# Shaping a helical minibinder against human Mucin-6

Mucin-6 (MUC6) is a secreted, gel-forming mucin that helps protect the stomach lining. The site considered here is a largely hydrophobic face of beta strands, bordered by polar loops and a helical stretch rich in glutamate.

Target sequence: GHCSLEGGSFVTTFDARPYRFHGTCTYILLQSPQLPEDGALMAVYDKSGVSHSETSLVAVVYLSRQDKIVISQDEVVTNNGEAKWLPYKTRNITVFRQTSTHLQMATSFGLELVVQLRPIFQAYVTVGPQFRGQTRGLCGNFNGDTTDDFTTSMGIAEGTASLFVDSWRAGNCPAALERETDPCS

Starting minibinder, 89 residues: SELRAIAKVLYWTAAMQLWDAERAFEAGNFEEAFEDAENAGKGIEQAIKLAEKAIKEGDTDPQTEELLKSAEKLAKVVESFIAKVAEEL

Predicted starting complex, target first:
Amino acid sequence: GHCSLEGGSFVTTFDARPYRFHGTCTYILLQSPQLPEDGALMAVYDKSGVSHSETSLVAVVYLSRQDKIVISQDEVVTNNGEAKWLPYKTRNITVFRQTSTHLQMATSFGLELVVQLRPIFQAYVTVGPQFRGQTRGLCGNFNGDTTDDFTTSMGIAEGTASLFVDSWRAGNCPAALERETDPCS
Amino acid sequence: SELRAIAKVLYWTAAMQLWDAERAFEAGNFEEAFEDAENAGKGIEQAIKLAEKAIKEGDTDPQTEELLKSAEKLAKVVESFIAKVAEEL
Repeated sequence: GHCSLEGGSFVTTFDARPYRFHGTCTYILLQSPQLPEDGALMAVYDKSGVSHSETSLVAVVYLSRQDKIVISQDEVVTNNGEAKWLPYKTRNITVFRQTSTHLQMATSFGLELVVQLRPIFQAYVTVGPQFRGQTRGLCGNFNGDTTDDFTTSMGIAEGTASLFVDSWRAGNCPAALERETDPCS
Repeated sequence: SELRAIAKVLYWTAAMQLWDAERAFEAGNFEEAFEDAENAGKGIEQAIKLAEKAIKEGDTDPQTEELLKSAEKLAKVVESFIAKVAEEL
């Protein structure tokens, strides 16, 4: 299964459903019982220009009970707030420089993350077949059916990306309403 | 600046530690919530110091001042949450 986060806040789900959103928050990309230690993959978005309507990916976070791995657009890699030199290994996770422009997080539990640093900060998530039908978040549910990929954190299938994306916010962030009600900025 | 970049990551990490603490509190795991919240407080304090140092060393990017203000707000939220959790211990 493949999920992509590309410039202009474009997302393509594990079921190949494309959508775009605008937001300046941390969002849950992927949760699954296949991720150990209550693991989750998260994405941080922020303004990408002078317009409030333009946002882009600024960091990817892998979070579990043991780890809080952050890979930022400024090429800062940390675990639990401590900077790490690459290659960086834990028991189940390796983060390394794949090329001069790409970093990779490889895991023993079927999750792979490739981060493009330049020219645009983008992320590519790959999961093994054991994740089929067992994912939730912005990357969708990986069930082969695009009609319910917009399932909210409350389990409600929505027809619009905005309600779906807003339901997957994690942490403190500006309200999406401010962005929609500021046409002159 | 390199200091701003590190401060941003510390800020995001602290925000996630608070999020974990809030989930632990909702689940009734008050010792875990307290520990996570204290770690968030330490991280945000360091983020503030690094952002301030960046400004002192000549970082004039408005993002650095915005980060400092956001980190100071988060520090107050964390402090309030710690007090709330402490009532359950």

Nothing here is measured in a lab: every structure and every effect comes from a prediction model.

The starting binder lays helix 1 across the strands. Its V9, W12, M16 and W19 meet hydrophobic side chains, while its K8 and D20 form salt bridges with target D74 and K68, respectively. Each design is made from the running best, initially this starting sequence, and compared with it.

## The middle of helix 1

Design 1 changes W to V at position 12, and predicted binding is greatly reduced. Binder W12 lies against target V44, V58 and A59, whereas with valine the model cannot place the binder reliably. Valine is also hydrophobic, so the likely problem is size: it cannot cover the surface that an indole ring does.

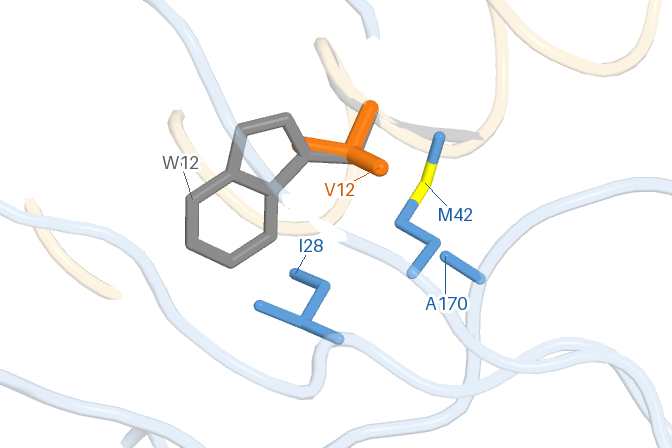
W to V at position 12, with the old binder laid onto the new pose, the old side chain gray, the new one orange and target I28, M42 and A170 blue. Only one of the repeated predictions is pictured each time, with dashes for its possible hydrogen bonds; a bond that most other predictions lack is treated as absent in the text.

## Helix 2 and the loop around target N80

Design 2 changes G to Y at position 43, leaving predicted binding essentially unchanged. The glycine has no consistent contact with the target. The tyrosine rests on target N80 and hydrogen-bonds to its backbone, and elsewhere binder Y11 reaches target P174. New contacts need not add up to an advantage, and this edit is not kept.

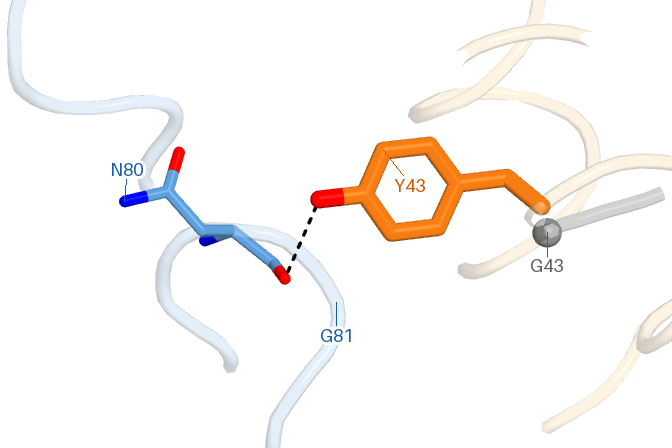
G to Y at position 43, beside target N80 and G81.

Design 3 changes G to H at position 43, which is expected to help. Histidine also hydrogen-bonds to the backbone of target N80, but it leans on target G81. Since tyrosine bonds to that backbone without benefit, the bond alone is an insufficient explanation; the smaller ring may fit the loop better. This design becomes the running best.

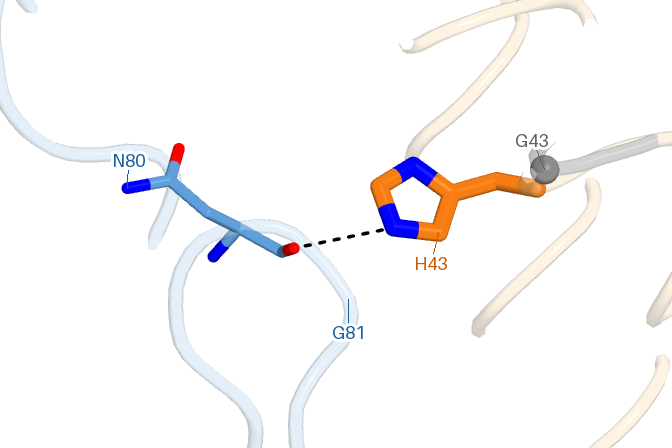
G to H at position 43, beside target N80 and G81.

## The flanks of helix 1

Design 4 combines L to Q at position 18 with K to E at position 42, for a large predicted loss. Beforehand, binder L18 only grazes target N172, and binder K42 has no regular partner on the target. Afterwards there is no dependable bound arrangement to inspect. Such sparse contacts do not explain the loss, and neither edit can be singled out.

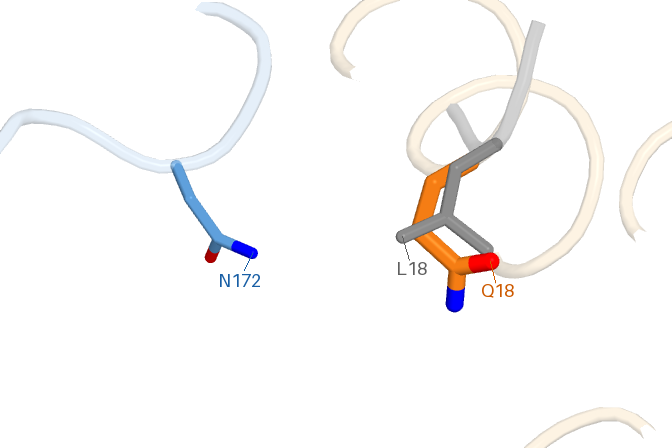
L to Q at position 18, near target N172.

Design 5 changes T to R at position 13, Q to S at position 17 and D to M at position 20. By the model, it is far less likely to bind. In the running best, binder T13 touches target N80, while binder Q17 and D20 both engage target K68, the aspartate through a salt bridge. The edited binder's placement is uncertain. Losing the charge pair is a plausible cause, as is crowding by the long arginine.

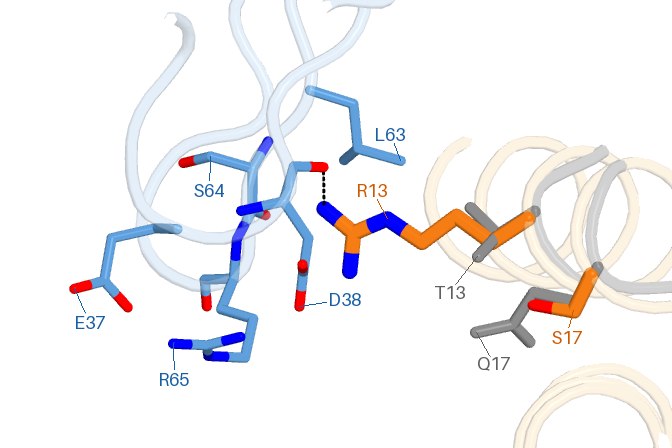
T to R at position 13 and Q to S at position 17, with the old binder laid onto the new pose, shown with target E37, D38, L63, S64 and R65.

Design 6 pairs T to M at position 13 with L to Y at position 18, and is predicted to diminish binding sharply. The old side chains sit by target N80 and N172, respectively; with the new ones, the model settles on no convincing complex. Both replacements are larger, so room beside these loops may be limited, though either edit could be responsible. Design 3 remains the running best.

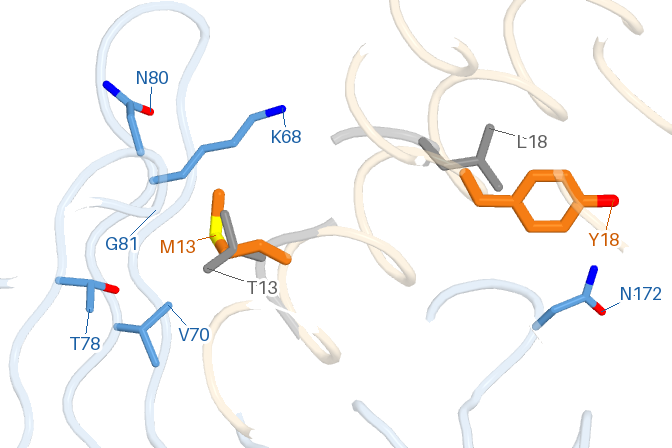
T to M at position 13 and L to Y at position 18, with target K68, V70, T78, N80, G81 and N172.

## The charged rim

Design 7 changes D to E at position 20, Q to R at position 46 and S to R at position 80. Predicted binding is greatly improved. Binder E20, a carbon longer than aspartate, keeps the salt bridge to target K68, adds one to target R65 and lies against target L63.

Binder Q46 and S80 make no lasting target contact, but the longer arginines do. Binder R46 hydrogen-bonds to the backbone of target G81 and pairs with target E82, while binder R80 hydrogen-bonds to the backbone of target E180. The unedited binder K73 also gains a salt bridge to target E178. Long, complementary charged side chains seem to suit this rim, although no single edit can take the credit. All three carry forward in the new running best.

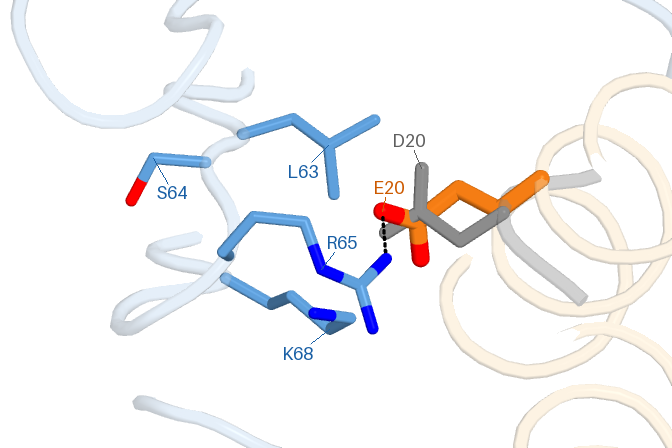
D to E at position 20, with target L63, S64, R65 and K68.

## The strand face and its neighbouring loops

Design 8 changes M to F at position 16, with little predicted effect on binding. In the running best, binder M16 contacts target T26 and V61. Phenylalanine keeps target V61 and spreads onto L63, K68 and V70, but binder W19 loses touch with target M42 and L63. The ring may simply take over packing from its neighbour. Methionine stays.

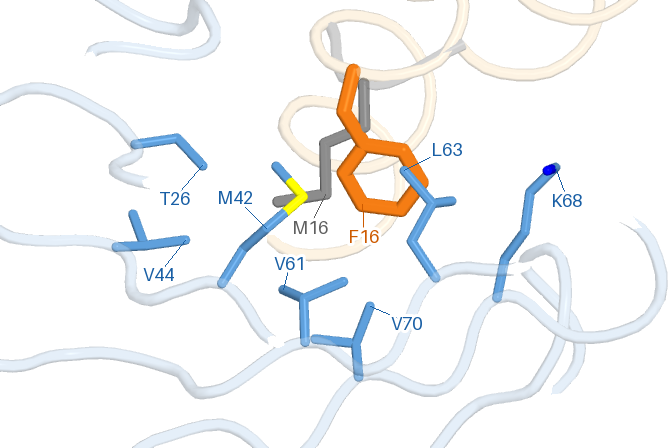
M to F at position 16, among target T26, M42, V44, V61, L63, K68 and V70.

Design 9 combines Y to L at position 11 with R to T at position 46, a pairing expected to hurt badly. Binder Y11 only brushes target N172 and L177, whereas binder R46 bonds to target G81 and E82. Neither replacement holds a target contact, and binder H43 loses its hydrogen bond to the backbone of target N80. A loosened hold on that loop is the likeliest reading, but position 11 may contribute. Both edits are dropped.

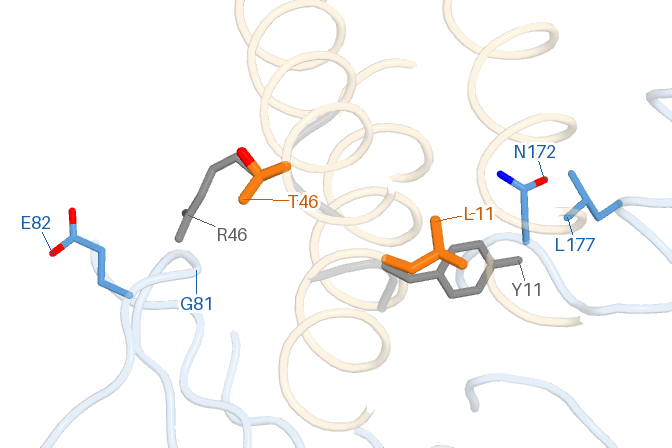
R to T at position 46 and Y to L at position 11, with target G81, E82, N172 and L177.

Design 10 changes M to I at position 16, and predicted binding is about the same. Isoleucine retains target V61 and trades T26 for M42 and L63. Elsewhere, binder L18 and L74 pick up target N172, while binder K73 loses its salt bridge to target E178. These shifts may cancel out, and design 7 is still the running best.

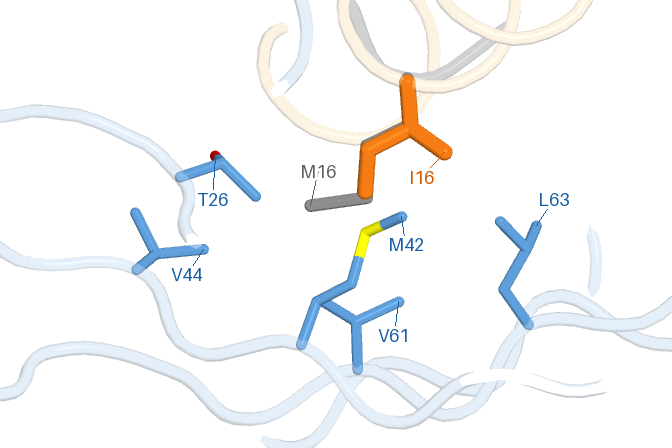
M to I at position 16, among target T26, M42, V44, V61 and L63.

Design 11 changes M to L at position 16 and S to K at position 70, giving a predicted gain. Leucine exchanges target T26 and V61 for M42, L63 and K68, and binder W19 gives up target L63. Binder position 70 only skims target L177, as either serine or lysine. Leucine's shape may fit the strands well, or the added positive charge may suit the target's acidic helix; the contacts do not decide between them. Both edits enter the running best.

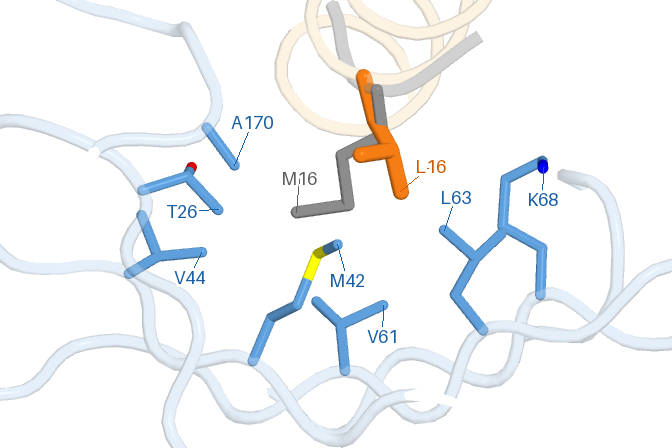
M to L at position 16, among target T26, M42, V44, V61, L63, K68 and A170.

## Helix 1 beside target A170

Design 12 changes W to L at position 19, and the predicted loss is large. Binder W19 spans target I28 and M42 on the strands and A170 in the loop. Leucine reaches only target G171, and the neighbouring binder L16 loses target M42. The smaller side chain apparently cannot bridge strands and loop.

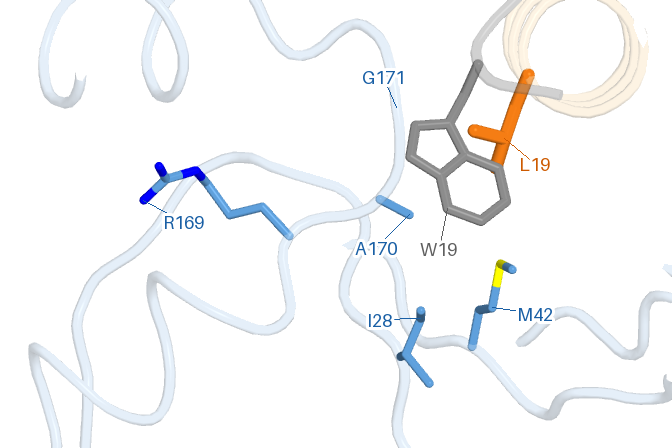
W to L at position 19, with target I28, M42, R169, A170 and G171.

Design 13 changes W to Y at position 19. Predicted binding is practically unchanged. Tyrosine keeps target A170 but not I28 or M42, so direct contact with those strands seems dispensable. Taken with the leucine result, this suggests that what matters is a broad aromatic ring against target A170. Tryptophan stays in the running best.

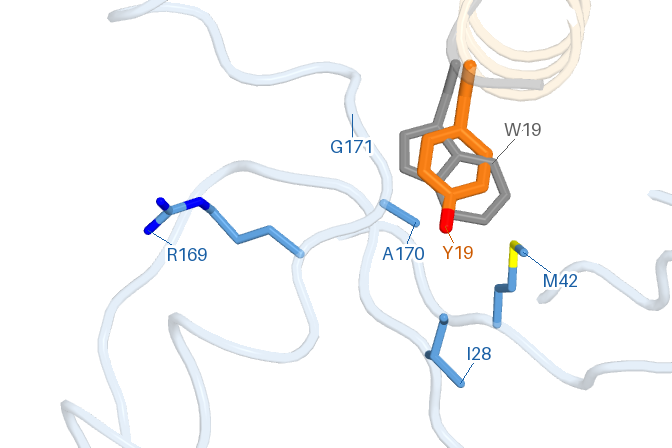
W to Y at position 19, with target I28, M42, R169, A170 and G171.

## The early turns of helix 1

Design 14 changes L to N at position 10 and Y to L at position 11, and is less likely to bind, by the model. Asparagine preserves leucine's contact with target G81 and adds a hydrogen bond to its backbone. Binder position 11 remains marginal, shifting from target N172 and L177 to A176. However, binder I6 and V9 both lose target V76, and that hydrophobic packing may be worth more than the new bond. The effects of the edits cannot be separated, and neither is kept.

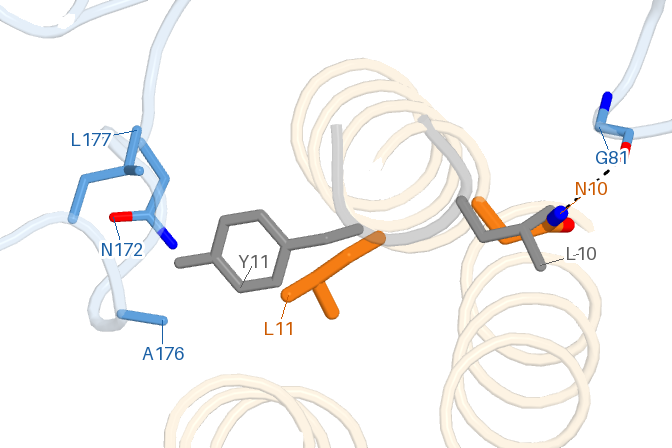
L to N at position 10 and Y to L at position 11, with target G81, N172, A176 and L177.

## The whole interface

Design 11 is the best overall, with a confidently modelled interface and a large predicted gain over the start. It differs from the starting binder by L16, E20, H43, R46, K70 and R80.

Final sequence: SELRAIAKVLYWTAALQLWEAERAFEAGNFEEAFEDAENAGKHIERAIKLAEKAIKEGDTDPQTEELLKKAEKLAKVVERFIAKVAEEL

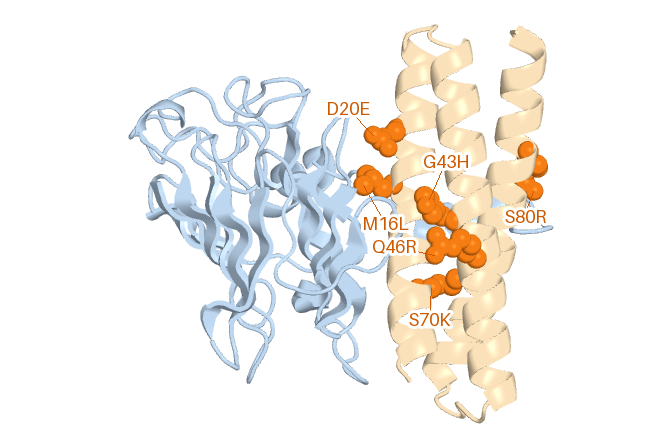
The final complex, with the target pale blue, the binder pale orange and the side chains that differ from the start as orange spheres.

Against this target, the predictions favor a hydrophobic stripe along binder helix 1: valine at 9, tryptophan at 12 and tryptophan or tyrosine at 19. Position 16 tolerates several hydrophobic shapes, with leucine present in the best design. At either end of the stripe, binder K8 and E20 pair with target D74 and K68.

Around this core, they favor polar side chains with enough reach. Binder H43 and R46 hold the target loop from N80 to E82, while binder K73 and R80 meet the target helix at E178 and E180.

They disfavor shrinking binder W12 to valine or W19 to leucine. Combinations that alter binder Y11, T13 or L18, or remove the charge at 20 or 46, also bring predicted losses and are best avoided, although the blame within each is unresolved.